# A nanobody against a PROP1-like PPR domain

The starting design was a 125-residue nanobody, modelled with all three CDR loops against the helices and N-terminal loop of its target, a PROP1-like PPR domain-containing protein from Hologalegina (possibly one domain of it). All structures and binding effects described here were computed, and none was measured.

Target sequence: MRMLASGVSPNAYTYAVLIRVLVKDAKFLKDAKEYVLEMMDKGMRPNAETYTAVFKGLVREEKLDEAVQLLEQMKAKGFVPDEKAVGEVLADKRGSVFRNVMNILFGN

Starting nanobody: QVQLVESGGGSVQAGGSLRLSCAASGNVSSILIMGWFRQGPGKEREGVASIIVIFGKTYYTDSVKGRFTISQDNAKNTIYLQMNSLKPEDTAMYFCAGTAVDDDSGSGFTIVMYWGRGTQVTVSS

Predicted starting complex, target first:
């Protein structure tokens, strides 16, 4: 039995687990965002649990410009994040903050 | 299950170097992230360095950047921590840790942390 090495092709499950671990620490949020985009470049589609975890982390750290950038980059790669799913993970914000964040992300 | 065994700790004068090793055994293919934590006297355990083993991407806490280097040898299922320019504040028990995915019955996954016993590093002035 050997550890997975650099150069082994990760699957969507590998990305999902890794991203959900990374978003728990502010220092790794940029990497989590980049791995969402990387899995899409490899033809994989992130599930809602995976991409909403990244959006939640970015909003938690007050990085709304990066959240908008991620949304636009995902759309450019042919994937439109589910607005309801993103809204549900962000709903623990106070109402005006929540509405402002959703307006910034989705133009509502 | 995963077992982690550290080695390479010891005593050194400030400015010196040490290289820690952590050998993994058991279900090592389940490991996604490996790293080093440390706990100094009377302090909480803190992260030092980590590596995402599938990508080789490394991370460091600010206090060790430029002095410590984490690396991997996947043929030996081992990670290393090269510690240069050591300072008395680096004195701590150093623990190897691995984040792994636990097998389940196919619908989800569980993240498990494995820990080594630790190896003591003592840096004298």

Numbering is sequential along each chain and follows no antibody scheme. The nanobody's CDR1 and framework Asn77 met the target's N-terminus, with CDR1 also reaching target Val17 and Leu18. CDR2 covered a largely hydrophobic patch including target Pro10, Leu18, Leu22 and Tyr35, while CDR3 lay along target Val17, Arg20 and Val21. Each mutant was built from the current lead, initially this nanobody, and compared with it.

## 1. Gly56Asn/Tyr59Phe

In CDR2, Gly56 had no steady partner, while Tyr59 rested on target Phe28 and Asp31, hydrogen-bonding to the latter. Predicted binding was about unchanged, and the mutant was set aside. Asn56 grazed target Ser6, and Phe59 kept the packing without the hydrogen bond, suggesting that the hydroxyl was dispensable.

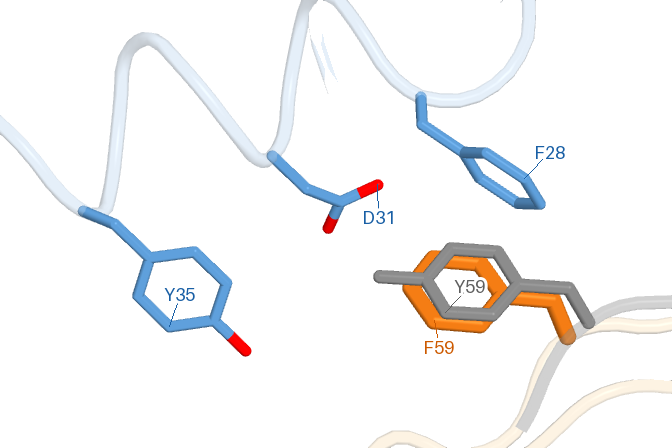
Tyr59Phe, with the old side chain gray, the new one orange, and target Phe28, Asp31 and Tyr35 blue. The close-ups each come from a single predicted structure, whose polar contacts are dashed; the text counts only contacts that most of the models share.

## 2. Leu32Tyr

Leu32 in CDR1 touched target Val17. The mutation was predicted to improve binding, and this became the current lead. Tyr32 reached target Leu4 and Leu18 as well as Val17. A longer side chain with an uncharged polar tip may have suited this junction of loop and helix.

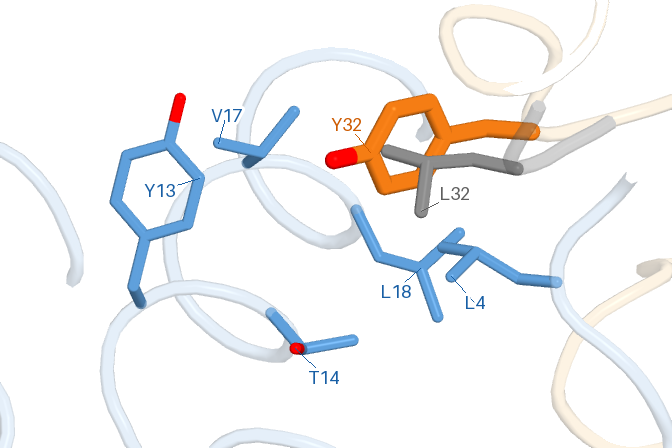
Leu32Tyr among target Leu4, Tyr13, Thr14, Val17 and Leu18.

## 3. Ile33Met/Ile111Asn

Both isoleucines lay against target Val21, with Ile33 of CDR1 also meeting target Phe28, and Ile111 of CDR3 target Lys24. The mutant came out far behind in the prediction and could not be placed reliably. Exchanging two branched hydrophobic groups for a flexible one and a polar one probably loosened this patch, though neither change was isolated.

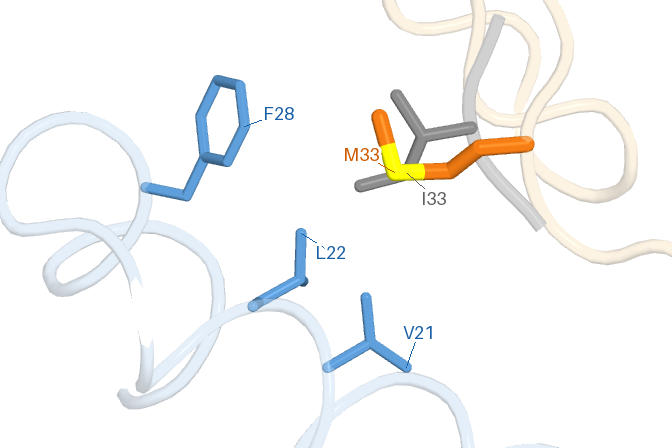
Ile33Met beside target Val21, Leu22 and Phe28.

## 4. Ile33Leu/Tyr59Asp

Ile33 contacted target Val21 and Phe28, and Tyr59 contacted target Phe28 and Asp31. Together the mutations were expected to hurt binding severely. No dependable binding geometry emerged. One plausible cause was that Asp59 removed a ring from target Phe28 while bringing a negative charge toward target Asp31.

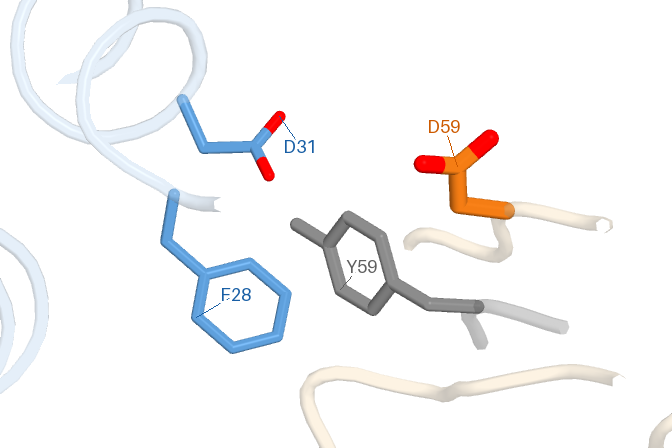
Tyr59Asp with target Phe28 and Asp31.

## 5. Ile52Leu

Ile52 in CDR2 nestled among target Leu18, Leu22 and Tyr35. Its isomer was predicted to weaken binding. Leu52 retained only target Tyr35, although nanobody Ile54 picked up target Thr14. Since size and hydrophobicity hardly changed, the position of the branch probably mattered.

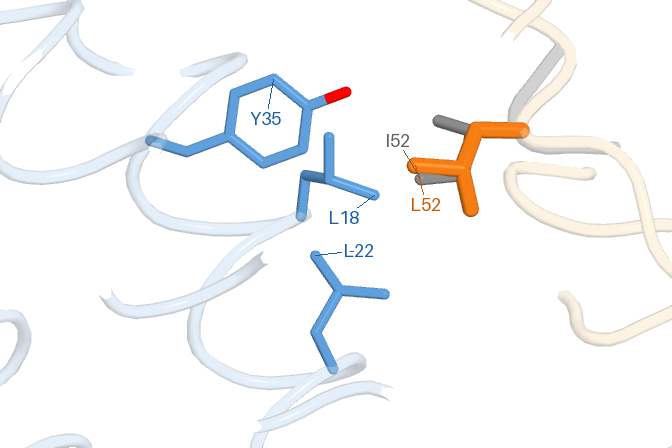
Ile52Leu against target Leu18, Leu22 and Tyr35.

## 6. Phe109Ser/Ile111Phe

In CDR3, Phe109 covered target Val17 and Arg20, and Ile111 covered target Val21 and Lys24. This mutant was inferior by the score. Ser109 only brushed target Arg20, Phe111 lay on target Arg20 and Val21, and nanobody Ile54 gained target Pro10. The relocated ring apparently did not repay the lost packing.

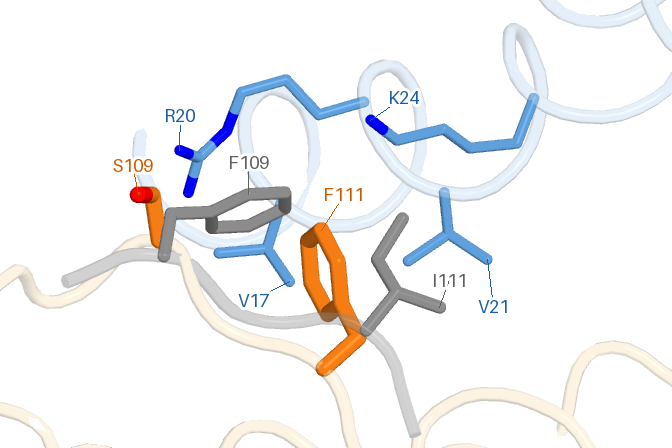
Phe109Ser/Ile111Phe along target Val17, Arg20, Val21 and Lys24.

## 7. Ile33Leu

Ile33, between target Val21 and Phe28, was now changed alone. The prediction was level, and the current lead stayed. Leu33 kept only target Phe28, which nanobody Ser50 also came to touch. This tolerance pointed to Tyr59Asp as the main liability in mutant 4.

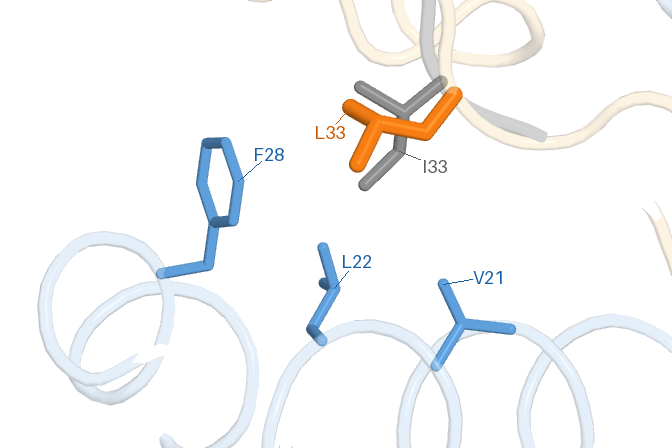
Ile33Leu beside target Val21, Leu22 and Phe28.

## 8. Gly56Val

Gly56 made only glancing contact with target Ser6. Valine was expected neither to help nor to hurt, and was not kept. It settled against target Ser6, but a nonpolar contact with a small polar loop residue presumably offered little.

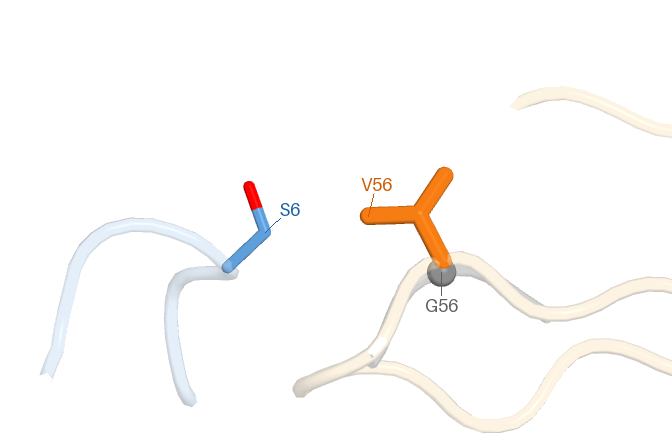
Gly56Val next to target Ser6.

## 9. Ile54Asn

Ile54 in CDR2 leaned on target Leu4 and Val8. Asparagine was predicted to impair binding. It held only target Leu4, and nanobody Tyr32, Met34 and Asn74 lost target Leu4, Met3 and Ala5 respectively, although Val53 gained target Met3. A hydrophobic residue here seemed to help seat the target's whole N-terminal loop.

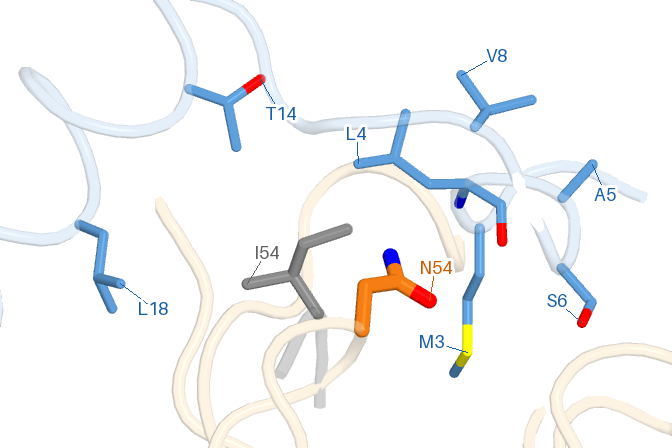
Ile54Asn with nearby target residues, including Met3, Leu4, Ala5 and Val8.

## 10. Ser29Leu

Ser29 in CDR1 touched target Met1. The mutant scored about the same, so serine remained. Leu29 merely skimmed target Arg2 and Met3, apparently finding no pocket for its extra bulk.

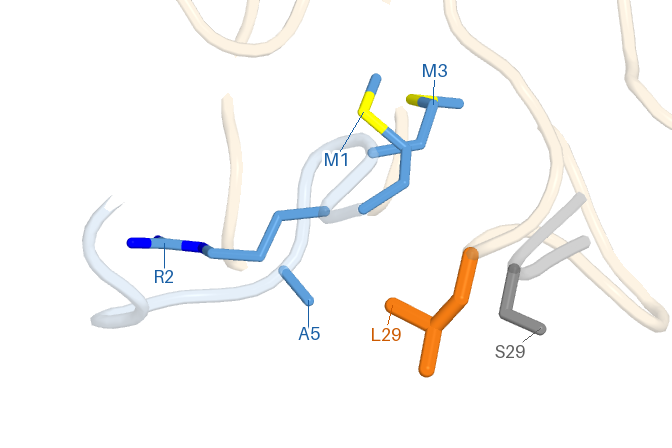
Ser29Leu near target Met1, Arg2, Met3 and Ala5.

## 11. Tyr32Ala/Phe109Tyr

Tyr32 spanned target Leu4, Val17 and Leu18, while Phe109 met target Val17 and Arg20. The pair was predicted to weaken binding greatly. Ala32 touched only target Val21, Tyr109 lay on target Tyr13 and Arg20, and nanobody Val28 lost target Arg2. Both mutated positions had left target Val17, a likely cost that could not be assigned to either alone.

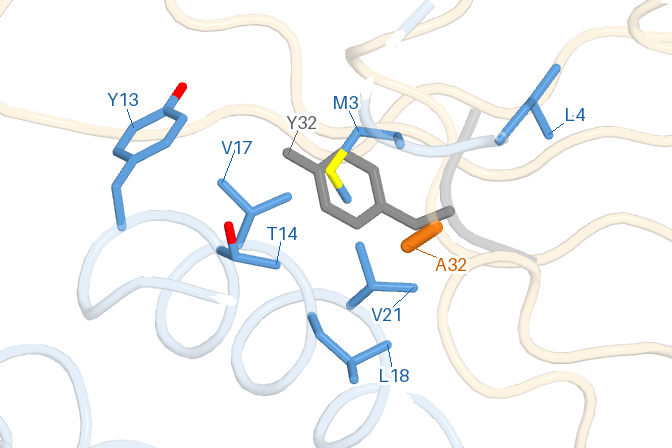
Tyr32Ala with target residues including Leu4, Val17, Leu18 and Val21.

## 12. Val53Ser/Asp103Tyr

Val53 in CDR2 shared a backbone hydrogen bond with target Ser6, and Asp103 in CDR3 just reached target Tyr13. Predicted binding held steady, and neither mutation was adopted. Tyr103 packed against and hydrogen-bonded to target Tyr13, whereas Ser53 had only faint contacts with target Leu4, Ala5 and Ser6. A gain and a loss may have cancelled.

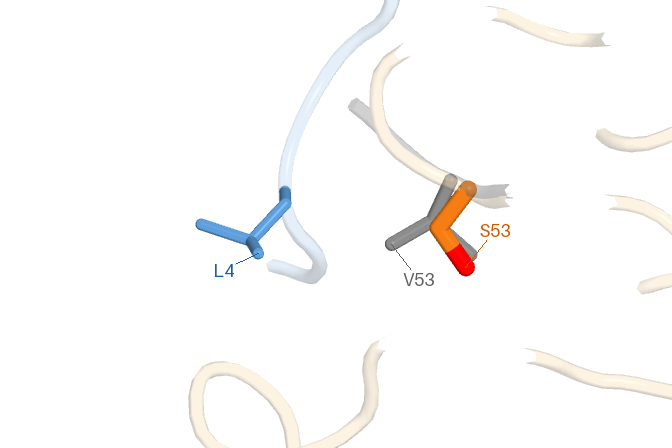
Val53Ser beside target Leu4.

## 13. Ile52Val

Ile52 bridged target Leu18, Leu22 and Tyr35. Shortened by one carbon, it came out behind in the prediction. Val52 reached only target Leu18, and nanobody Lys57 lost its salt bridge to target Glu34, while Ile54 and Phe109 gained target Thr14 and Tyr13 respectively. Taken with Ile52Leu, this suggested that the site needed both the length and the branching of isoleucine.

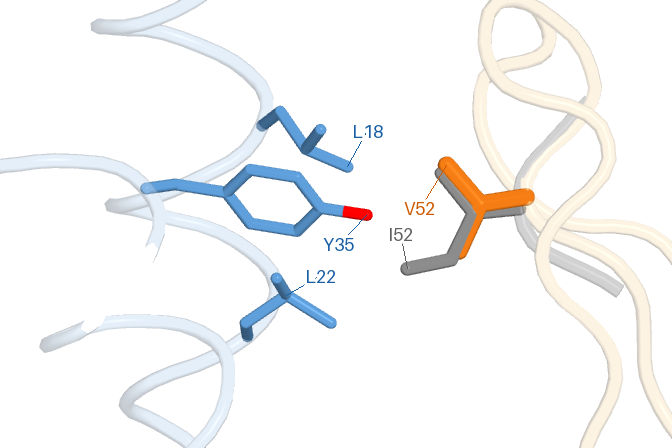
Ile52Val against target Leu18, Leu22 and Tyr35.

## 14. Tyr32Gln

Tyr32 lay across target Leu4, Val17 and Leu18. Glutamine was comparable by the score, and tyrosine stayed. Gln32 touched target Val17 and Val21, while nanobody Val53 and Ile54 gained target Met3 and Pro10 respectively. A ring thus seemed unnecessary when another long, neutral, polar-tipped side chain took its place.

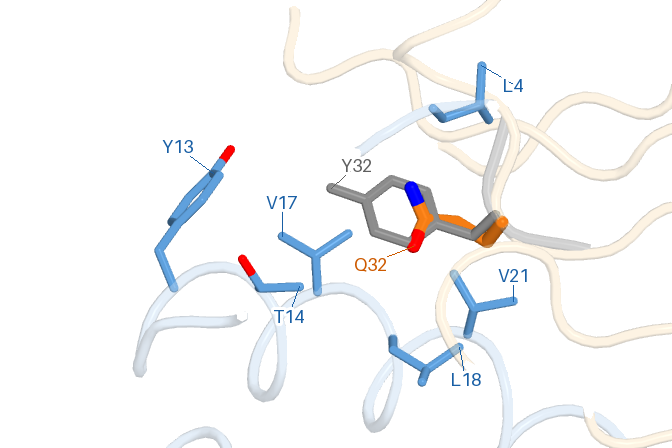
Tyr32Gln with target residues including Leu4, Val17, Leu18 and Val21.

## 15. Ile54Leu/Asp103Glu

Ile54 contacted target Leu4 and Val8, and Asp103 grazed target Tyr13. The mutant came out ahead in the prediction and became the current lead. Leu54 met target Pro10 and formed a backbone hydrogen bond with target Ser6. Glu103 hydrogen-bonded to target Tyr13, probably owing to its longer reach, while nanobody Ile52 lost target Tyr35. Either mutation, or both, could have supplied the gain.

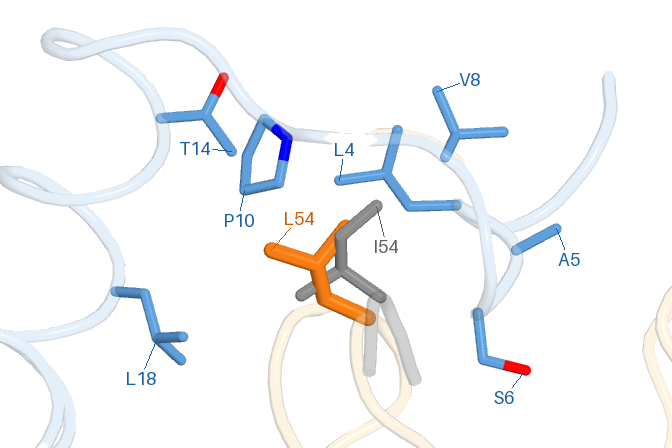
Ile54Leu with target residues including Leu4, Ser6, Val8 and Pro10.

## 16. Val28Trp/Phe55Tyr

Val28 in CDR1 lay against target Met1, Arg2 and Met3, and Phe55 in CDR2 sat among target Pro10, Tyr15, Leu18 and Tyr35. The mutations were predicted to impair binding sharply, leaving the arrangement of the complex uncertain. The indole may have crowded the target's N-terminus, or the added hydroxyl may have fitted poorly in a hydrophobic pocket.

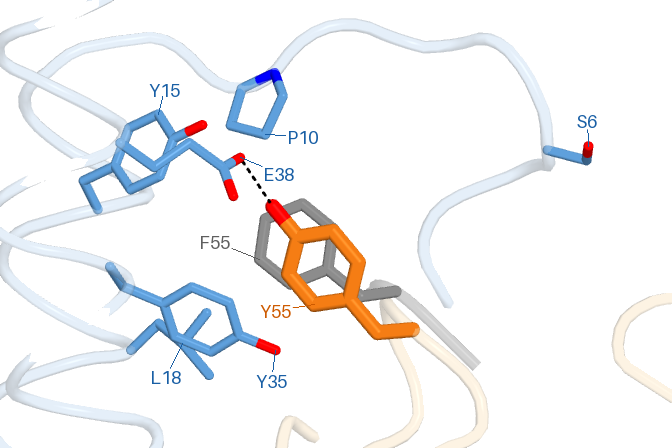
Phe55Tyr among target Ser6, Pro10, Tyr15, Leu18, Tyr35 and Glu38.

## 17. Tyr59His

Tyr59 still rested on target Phe28 and Asp31, with a hydrogen bond to the latter. Histidine was predicted to strengthen binding and was carried into the current lead. His59 preserved the ring contact and the hydrogen bond, and nanobody Ile52 gained target Asp31. However, Leu54 lost its backbone bond to target Ser6, and Asn74 lost target Ala5. The smaller ring may have fitted better beside the carboxylate, but the contacts did not clearly explain the gain.

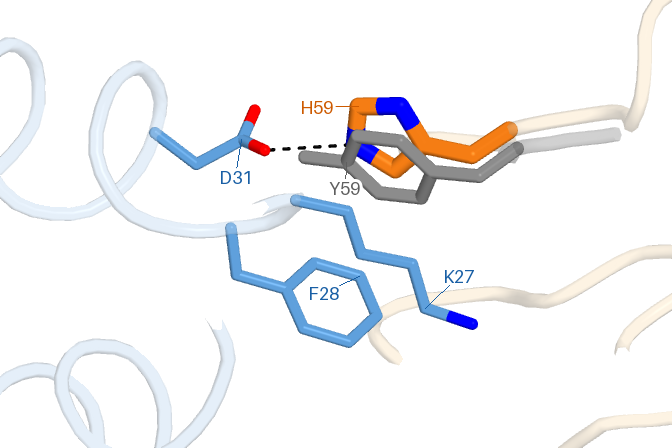
Tyr59His with target Lys27, Phe28 and Asp31.

## 18. Gly26Arg/Tyr32Asp

In CDR1, Gly26 had no lasting target contact, while Tyr32 now covered target Val17 and Leu18. The mutant was far inferior by the score and gave no trustworthy model of the complex. A short, charged side chain facing two hydrophobic residues was the likelier cause, although Arg26 could also have disturbed the loop.

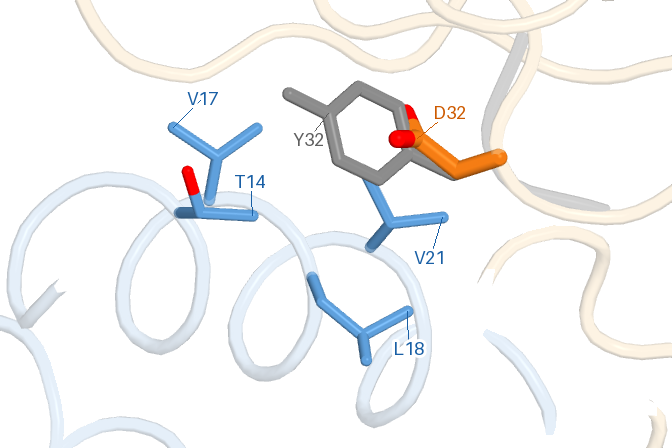
Tyr32Asp laid onto the earlier design's pose, with target Thr14, Val17, Leu18 and Val21.

## The final design

The best design was mutant 17, carrying Leu32Tyr/Ile54Leu/Tyr59His/Asp103Glu. It came out far ahead of the start in the prediction, with moderate confidence in its modelled interface.

Final nanobody: QVQLVESGGGSVQAGGSLRLSCAASGNVSSIYIMGWFRQGPGKEREGVASIIVLFGKTHYTDSVKGRFTISQDNAKNTIYLQMNSLKPEDTAMYFCAGTAVDEDSGSGFTIVMYWGRGTQVTVSS

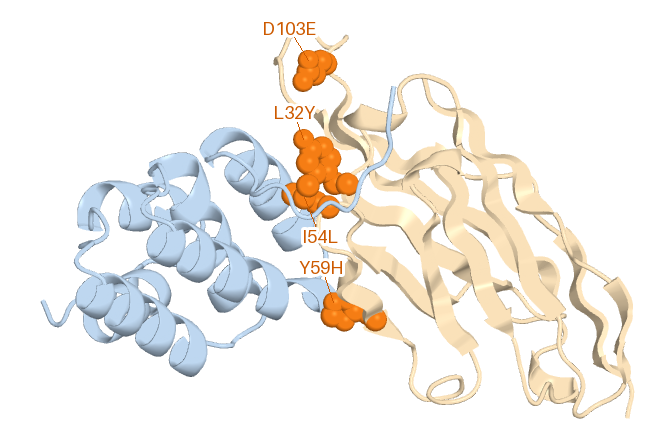
The final complex, with the target pale blue, the nanobody pale orange and the mutated side chains as orange spheres.

## What this target wants from a binder

The predictions favored a closely fitted hydrophobic center: nanobody Ile52 and Phe55 around target Leu18, isoleucine or leucine at 33 against target Phe28, and Phe109 and Ile111 along target Val17 and Val21. Positions 55, 109 and 111 were changed only in pairs, so their individual needs were less certain. At the target's N-terminal loop, the best-scoring design kept nanobody Val28, Met34 and Asn77, together with an aliphatic residue at 54.

Around this center, the predictions favored tyrosine or glutamine at 32, histidine at 59 facing target Asp31 and, alongside Leu54, glutamate at 103 facing target Tyr13. Nanobody Lys57, never varied, complemented target Asp31 and Glu34. Extra bulk at 29 or 56 brought no predicted benefit. The predictions disfavored reshaping Ile52 or placing asparagine at 54 and, on the evidence of double mutants, aspartate at 32 or 59, alanine at 32, small polar residues at 109 or 111, and enlarging 28 and 55 together.